User: The target is a SuhB-like protein: MNNLSTHFVDAALCSSLKIIRALYEELNLFEEKGIGFGGDRSLNIDLIAERILVEKLSEFGNILSEEAGFIDNGKDKTIIIDPIDGSYNVSNNIPYFGTSIYLEDTVSVVVNLSNGDYFIRDENGKKFDNLFRKPFHATFRHDVILFEKAYQNPDIVKKLNDNGLKFRAPGALSLSLSYGESSKAVIYKGEIREFDIAAAKFYNKDCFWHFEDDLIVMSPKYEYLEKVVNIIKG

The starting binder is a nanobody: QVQLQESGGGLVQAGGSLRLSCAASGSSLSNENVGWYRQAPGKQREFVAISNTQESGVAGSVKGRFTISRDNAKNTVYLQMNSLEPEDTAVYYCNVFVGARLYWGQGTQVTVSA

The predicted pose of the binder on its target:
Amino acid sequence: MNNLSTHFVDAALCSSLKIIRALYEELNLFEEKGIGFGGDRSLNIDLIAERILVEKLSEFGNILSEEAGFIDNGKDKTIIIDPIDGSYNVSNNIPYFGTSIYLEDTVSVVVNLSNGDYFIRDENGKKFDNLFRKPFHATFRHDVILFEKAYQNPDIVKKLNDNGLKFRAPGALSLSLSYGESSKAVIYKGEIREFDIAAAKFYNKDCFWHFEDDLIVMSPKYEYLEKVVNIIKG
Amino acid sequence: QVQLQESGGGLVQAGGSLRLSCAASGSSLSNENVGWYRQAPGKQREFVAISNTQESGVAGSVKGRFTISRDNAKNTVYLQMNSLEPEDTAVYYCNVFVGARLYWGQGTQVTVSA
Repeated sequence: MNNLSTHFVDAALCSSLKIIRALYEELNLFEEKGIGFGGDRSLNIDLIAERILVEKLSEFGNILSEEAGFIDNGKDKTIIIDPIDGSYNVSNNIPYFGTSIYLEDTVSVVVNLSNGDYFIRDENGKKFDNLFRKPFHATFRHDVILFEKAYQNPDIVKKLNDNGLKFRAPGALSLSLSYGESSKAVIYKGEIREFDIAAAKFYNKDCFWHFEDDLIVMSPKYEYLEKVVNIIKG
Repeated sequence: QVQLQESGGGLVQAGGSLRLSCAASGSSLSNENVGWYRQAPGKQREFVAISNTQESGVAGSVKGRFTISRDNAKNTVYLQMNSLEPEDTAVYYCNVFVGARLYWGQGTQVTVSA
């Protein structure tokens, strides 16, 4: 039965549309409201997004949220959410931010709230689509690395540059890991939190992943993963 | 809690074969990337092989000699090592990343004598 997955996806996408609407309708979106469970500052939009997700998703599981921590709904499964991935981007008018939603071992939904792209995996496989339009489909070149926290890792930046590898640091890790299926690779080095990676890791579980200490490297092609890892560690 | 147990290491002459096992408890490997790494004395840990749910890859230094496979019913990943060379002498580790935490086995020693 895929009805649970279908209902969960519908709820997640409906929530994402409500979050997008809030971006256009609410005042004081970027007012600071304290420090969230995950250790980052909370903006009002983060809390608005969390409330929307909790209201729609609580029927499907307990919730582990980057903002509120664990919310016990008396369920067997846990939903891991990052209500706004890329809060720094949205509060500075940079159009690369999303929501990350993962029903444990079952369904992932990552939505790019800035453009409507979404990434879903369930028992039927993975799907890339768009809330508002036909998604951009093409034979992508896989020429560019998405390197999150690049500016905090100048030694890795130098190694990539010395080897002629182009990268971008767009500022939303779950989005970058999701778009990684069409990139050369994704690199992240820093504190690893479940909220940041769980949904994208499930979505791209068929990609190649290297985990070592605080380093993540992922690529859709083994050859790319091996090359990038060797460059980082060499 | 996830635990990994490597086994199958030992002493073998150059040209021989060994099969390493990485058995997991506390979580299923069926949807996970599982990696094999090795560390020789005085050297950095190096990548050896990786298996995701559909494909696998091995490091260039062992290509054609090592093969990774998995048996999901036994929740185990294998590293078949053929045509072993003294340079393959190391402690071999497997790892898996689950719940935002990286889990390593304790390692199994492989020693290849000339």

Where do they meet?

Reply: The modelled site centres on a target strand running from Phe208 to Glu212. Beside it are loop residues Lys205 to Cys207, a patch including Ile192 and Lys201, and a helix carrying Tyr222 and Glu226.

Numbering is sequential along each chain, with no antibody scheme, so residues cited above 114 are always the target's and the rest are the binder's. All structures and outcomes here are computed predictions, unconfirmed by experiment.

User: What happens in the first round, with Ile50Val and Asn52Leu in CDR2?

Reply: The pair underperforms the start by a wide margin in silico, so the start remains the baseline. Ile50 rests against target Phe208, Trp209 and Tyr222, while Asn52 hydrogen-bonds to the backbone of Asp206 and Cys207. Valine is shorter and leucine's side chain cannot hydrogen-bond, but the variant has no reliable modelled position, and neither change can be singled out.

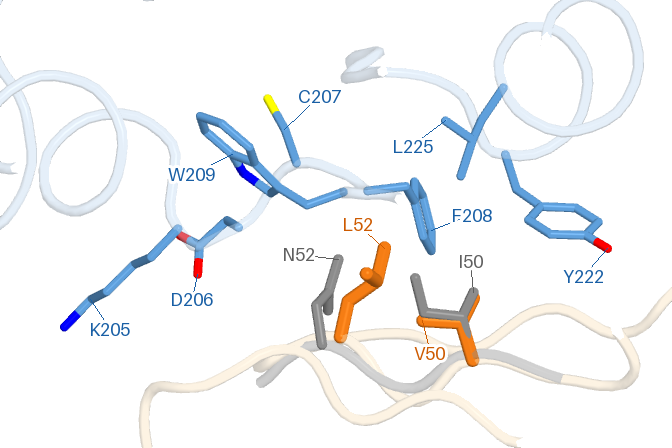
Ile50Val and Asn52Leu are overlaid on the earlier pose near Asp206, Trp209 and Tyr222, with old side chains gray, new ones orange and target residues blue. Here and below, any dashes link polar atoms that lie close in one sampled model; the text follows the consensus of the predictions, so the two can differ.

User: What about Glu55Asp with Ser56Val, also in CDR2?

Reply: This outperforms the baseline in silico and replaces it. Asp55 lies against target Phe208 as the longer glutamate does, and position 56 only grazes that ring either way. Binder Asn95 loses a hydrogen bond to the Phe211 backbone, so the contacts do not explain the gain.

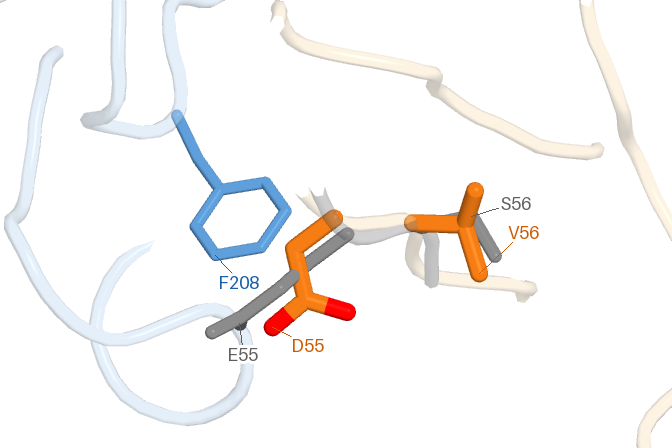
Glu55Asp and Ser56Val are shown beside target Phe208.

User: And Gly57Asn, just along the loop?

Reply: It underperforms in silico and is dropped. Glycine hardly reaches target Phe208 and Tyr222, whereas asparagine presses against both. Binder Thr53 and Asn95 gain hydrogen bonds, but Asn33 loses its bond to the Cys207 backbone. A side chain here may nudge the surrounding loops out of place.

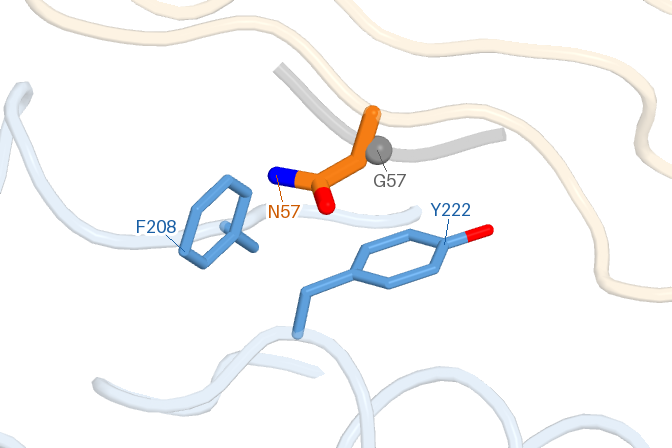
Gly57Asn appears with target Phe208 and Tyr222.

User: How do Asp55Tyr and Gly57Val fare together?

Reply: They heavily underperform in silico, and the baseline stands. There, Asp55 contacts target Phe208 and Gly57 skims Phe208 and Tyr222; the variant cannot be placed with confidence. Crowding near those rings is plausible, since both replacements add bulk.

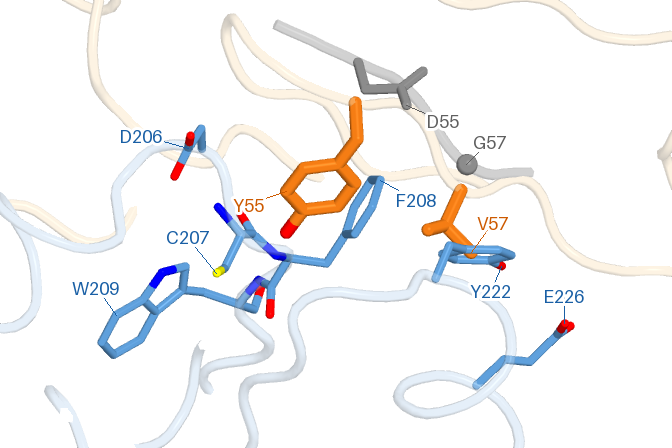
Asp55Tyr and Gly57Val are superimposed on the earlier pose near target Phe208 and Tyr222.

User: What does Gly57Trp with Ala59Leu do?

Reply: In silico, this CDR2 pair underperforms severely and is discarded. Baseline Ala59 hydrogen-bonds through its backbone to target Tyr222, which Gly57 lightly touches. No dependable pose emerges for the variant. Tryptophan may be too large for the space, although leucine could contribute.

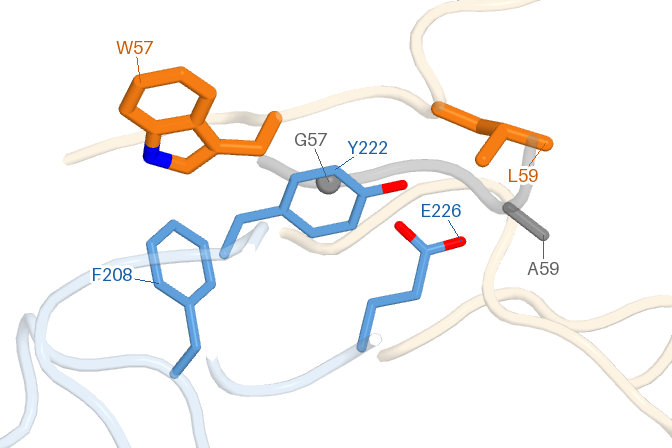
Gly57Trp and Ala59Leu are drawn with target Phe208, Tyr222 and Glu226.

User: What about Asn33Ala, in CDR1?

Reply: This single change greatly underperforms in silico, so Asn33 stays. The asparagine hydrogen-bonds to the target backbone at Lys205, Cys207 and Trp209 and leans on Trp209. Alanine keeps no consistent contact, and a new bond from Thr53 to Asp206 does not compensate. An amide can both donate and accept hydrogen bonds, which probably suits this exposed backbone.

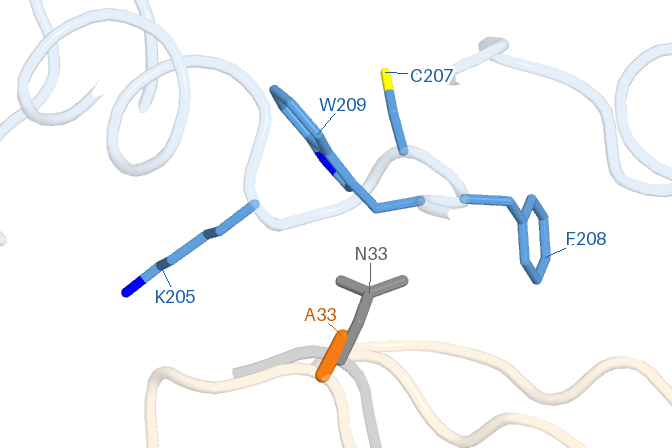
Asn33Ala is shown with target Lys205, Cys207 and Trp209.

User: And Thr53Pro, in CDR2?

Reply: Proline outperforms threonine in silico and joins the baseline. Thr53 sits against target Lys205, while Pro53 only brushes Lys205 and Asp206, and binder Asn52 loses contact with Cys207. Added contact therefore cannot account for the result. Proline restricts backbone motion and may steady a useful loop shape.

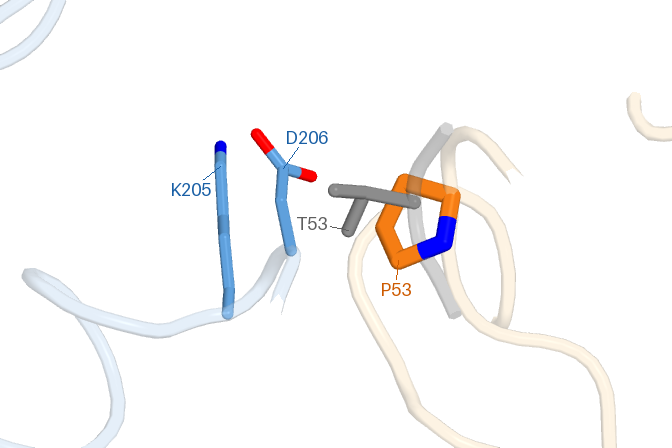
Thr53Pro appears beside target Lys205 and Asp206.

User: How does a round with Glu32Asp in CDR1 and Val58Ile in CDR2 go?

Reply: It comes out about level in silico, and neither change is kept. Either acid at 32 forms a salt bridge with target Lys201. Position 58 bonds to Tyr222 through its backbone, which valine and isoleucine supply alike.

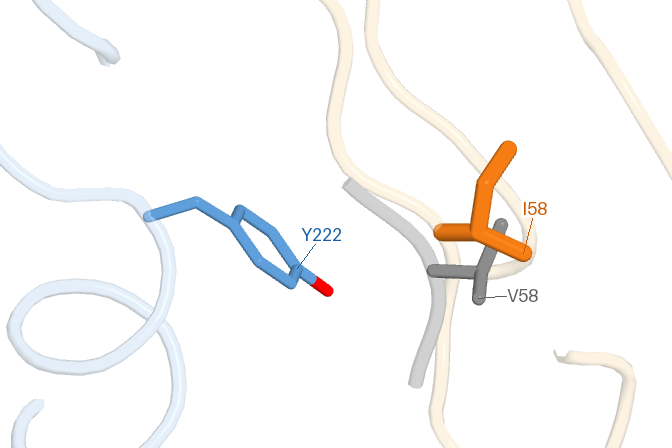
Val58Ile is drawn next to target Tyr222.

User: What about Val56Thr?

Reply: It roughly matches the baseline in silico, so valine remains. The two similarly shaped residues both just skim target Phe208, which may be why adding a hydroxyl matters little.

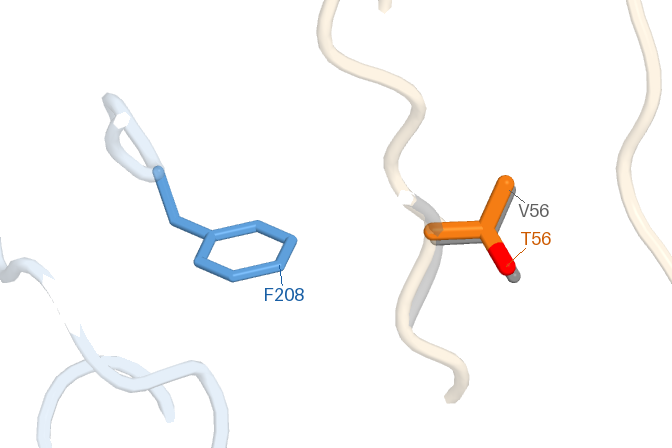
Val56Thr is shown near target Phe208.

User: And Asn31Asp with Asn33Leu, both in CDR1?

Reply: The variant underperforms sharply in silico and is set aside. In the baseline, Asn31 hydrogen-bonds to target Lys205 and Asn33 to the nearby backbone; the new arrangement is too uncertain to read. Leucine lacks the amide, as alanine does, making position 33 the likely cause, though this pair does not isolate it.

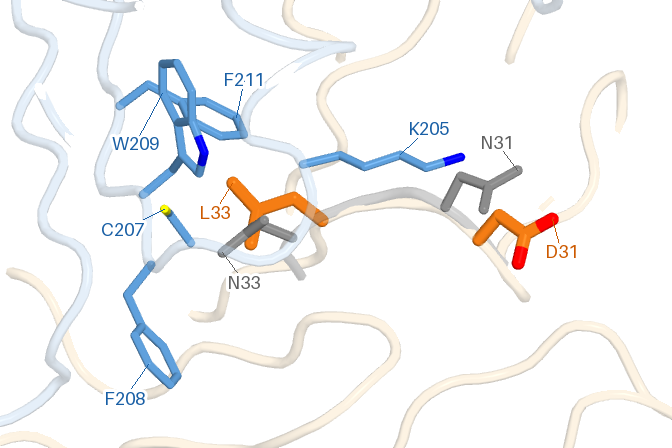
Asn31Asp and Asn33Leu appear with target Lys205, Cys207 and Trp209.

User: What comes of Gln54Thr in CDR2 with Phe97Leu in CDR3?

Reply: Together they outperform in silico and become the new baseline. Position 54 contacts target Asp206 before and after. Phe97 reaches Ile192, Ile197, Lys201 and Phe211; leucine gives up the isoleucines but keeps the others, including a backbone hydrogen bond to Lys201.

Meanwhile, binder Ala100 gains contact with Ile192, and framework Tyr37 bonds to the Phe211 backbone. A smaller hydrophobic residue may let its neighbours settle closer, but the credit belongs to the pair.

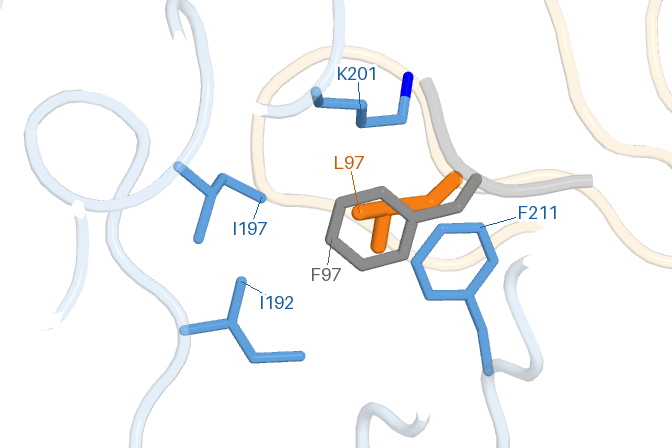
Phe97Leu is shown among target Ile192, Ile197, Lys201 and Phe211.

User: What does Glu32Asp do alone?

Reply: It performs on a par with the baseline in silico and is not adopted. The salt bridge to target Lys201 survives, and framework Gln44 picks up contact with Lys233. Lysine's flexible side chain can probably accommodate either length of acid.

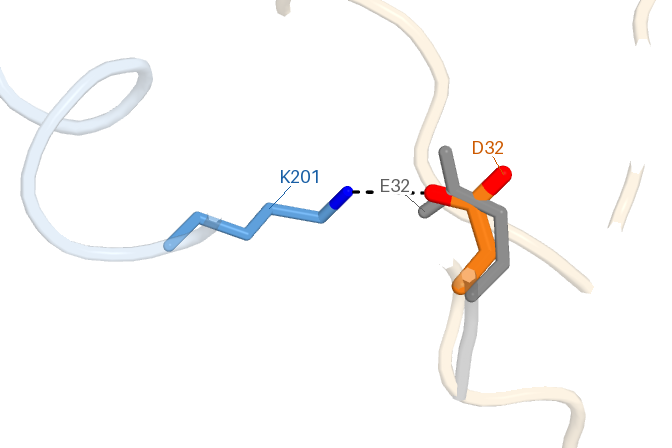
Glu32Asp is drawn with target Lys201.

User: How about Asn31Asp with the reversal Thr54Gln?

Reply: The result is essentially a tie in silico, leaving the baseline in place. Asp31 trades a hydrogen bond to target Lys205 for a salt bridge, Gln54 still meets Asp206, and binder Asn52 gains contact with Phe208. Unless the two changes cancel, this points to Asn33Leu and Phe97Leu as the main influences in their respective rounds.

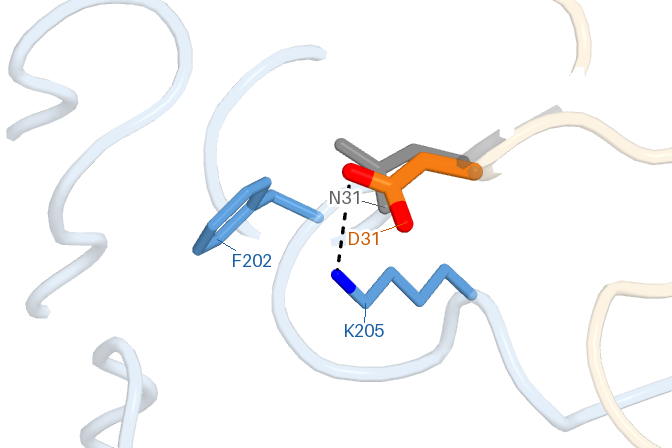
Asn31Asp appears near target Phe202 and Lys205.

User: And Asn52Thr with Val56Thr?

Reply: In silico there is little to separate this from the baseline, which is retained. Thr52 gives up the hydrogen bonds to the target backbone at Asp206 and Cys207 and rests against Asp206 and Phe208. Position 56 stays at the edge of Phe208. Those bonds thus seem replaceable, so their loss alone is unlikely to explain the first round.

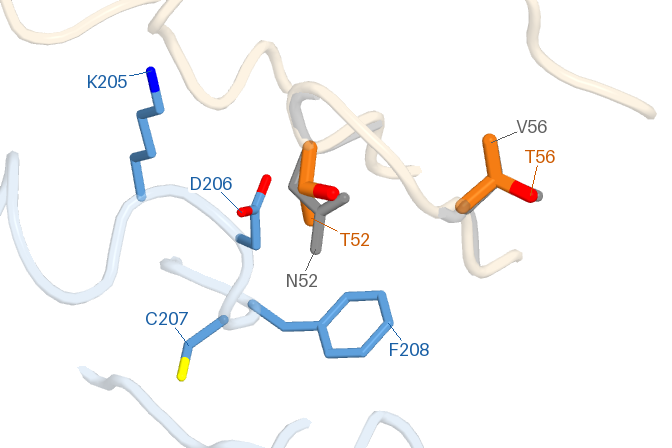
Asn52Thr and Val56Thr are shown with target Asp206, Cys207 and Phe208.

User: What happens with Ala100Phe, in CDR3?

Reply: Phenylalanine underperforms by a large margin in silico, so alanine is kept. Ala100 fits against target Ile192, Arg193 and Glu194. The ring loses Ile192 and meets only the charged pair, suggesting that it is too big to tuck in where the methyl group sits.

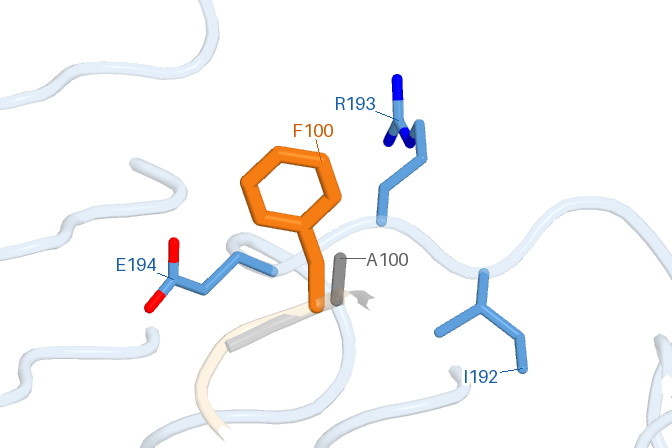
Ala100Phe is drawn beside target Ile192, Arg193 and Glu194.

User: What about Gly57Thr?

Reply: It underperforms in silico and is not carried forward. Threonine makes fuller contact with target Phe208 and Tyr222 than glycine does, but binder Ile50 loses Tyr222 and Arg45 no longer lies against Glu212. As with asparagine, filling this space appears to cost contacts elsewhere.

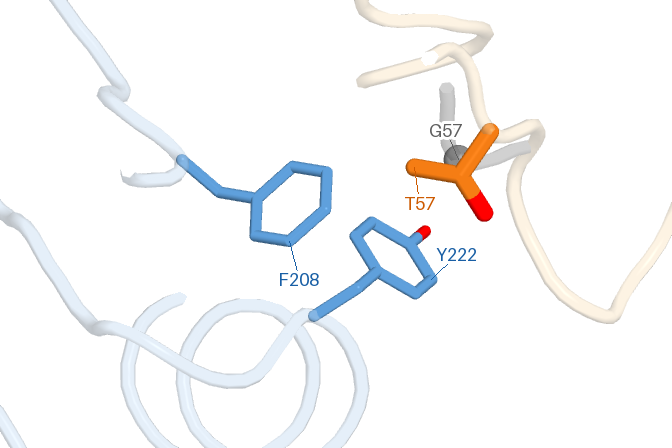
Gly57Thr appears alongside target Phe208 and Tyr222.

User: And Pro53Ala in CDR2 with Leu102Phe in CDR3?

Reply: This round strongly underperforms in silico, and the baseline holds. Ala53 keeps proline's contact with target Lys205 and adds a hydrogen bond between their backbones. Phe102 adds Ile192 to leucine's contacts with Phe211, Glu212 and Asp213.

However, Asn33 loses its bond to the Lys205 backbone, Tyr37 its bond to the Phe211 backbone, and Arg45 its salt bridge with Asp213. These losses may outweigh the local gains, and either change could be responsible.

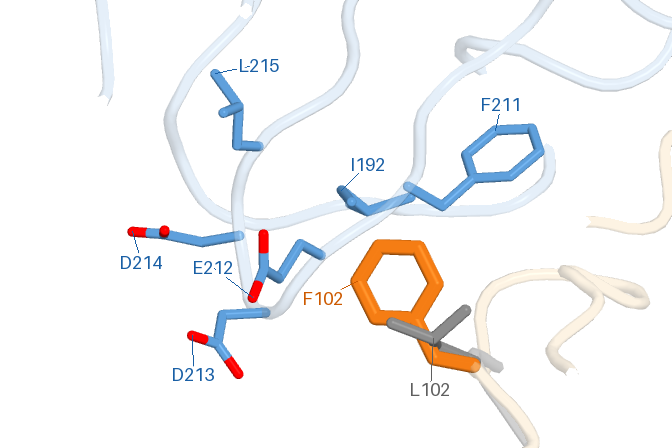
Leu102Phe is shown with target Ile192, Phe211, Glu212 and Asp213.

User: Which design is best overall?

Reply: The one carrying Thr53Pro, Gln54Thr, Glu55Asp, Ser56Val and Phe97Leu. It far outperforms the start in silico, and its interface is predicted with confidence.

Its sequence is: QVQLQESGGGLVQAGGSLRLSCAASGSSLSNENVGWYRQAPGKQREFVAISNPTDVGVAGSVKGRFTISRDNAKNTVYLQMNSLEPEDTAVYYCNVLVGARLYWGQGTQVTVSA

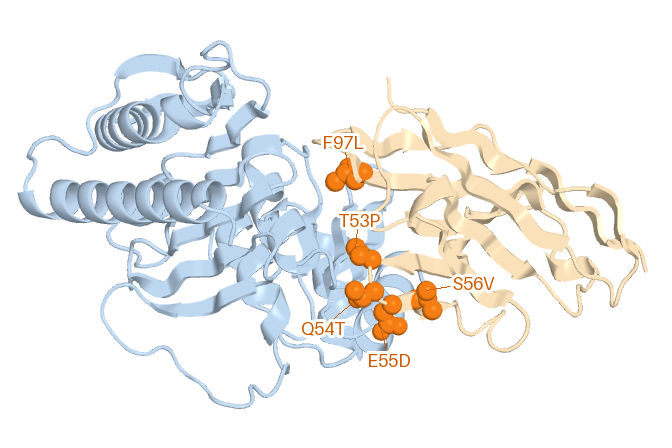
The whole final complex has the target in pale blue and the binder in pale orange, with side chains that differ from the start as orange spheres.

User: So what does this target want from a binder?

Reply: The predictions favor hydrogen bonds to the target backbone between Lys205 and Phe211, most clearly from the amide of binder Asn33. Tyr37 and Asn95 also bond there, though neither is varied. Nearby, either acid at 32 pairs with Lys201, and asparagine or aspartate at 31 suits Lys205.

Around these, they favor modest hydrophobic side chains: alanine at 100 against Ile192 and, judging only from paired changes, leucines at 97 and 102 against Phe211 and isoleucine at 50 against Trp209 and Tyr222. In CDR2 they favor proline at 53, glycine at 57, and Asp55 together with Val56, while 54, 56 and 58 tolerate some variation.

They disfavor removing the amide at 33, placing a large ring at 100, and every side chain tried at 57. Extra contact at one position is best avoided when it disturbs the rest of the interface.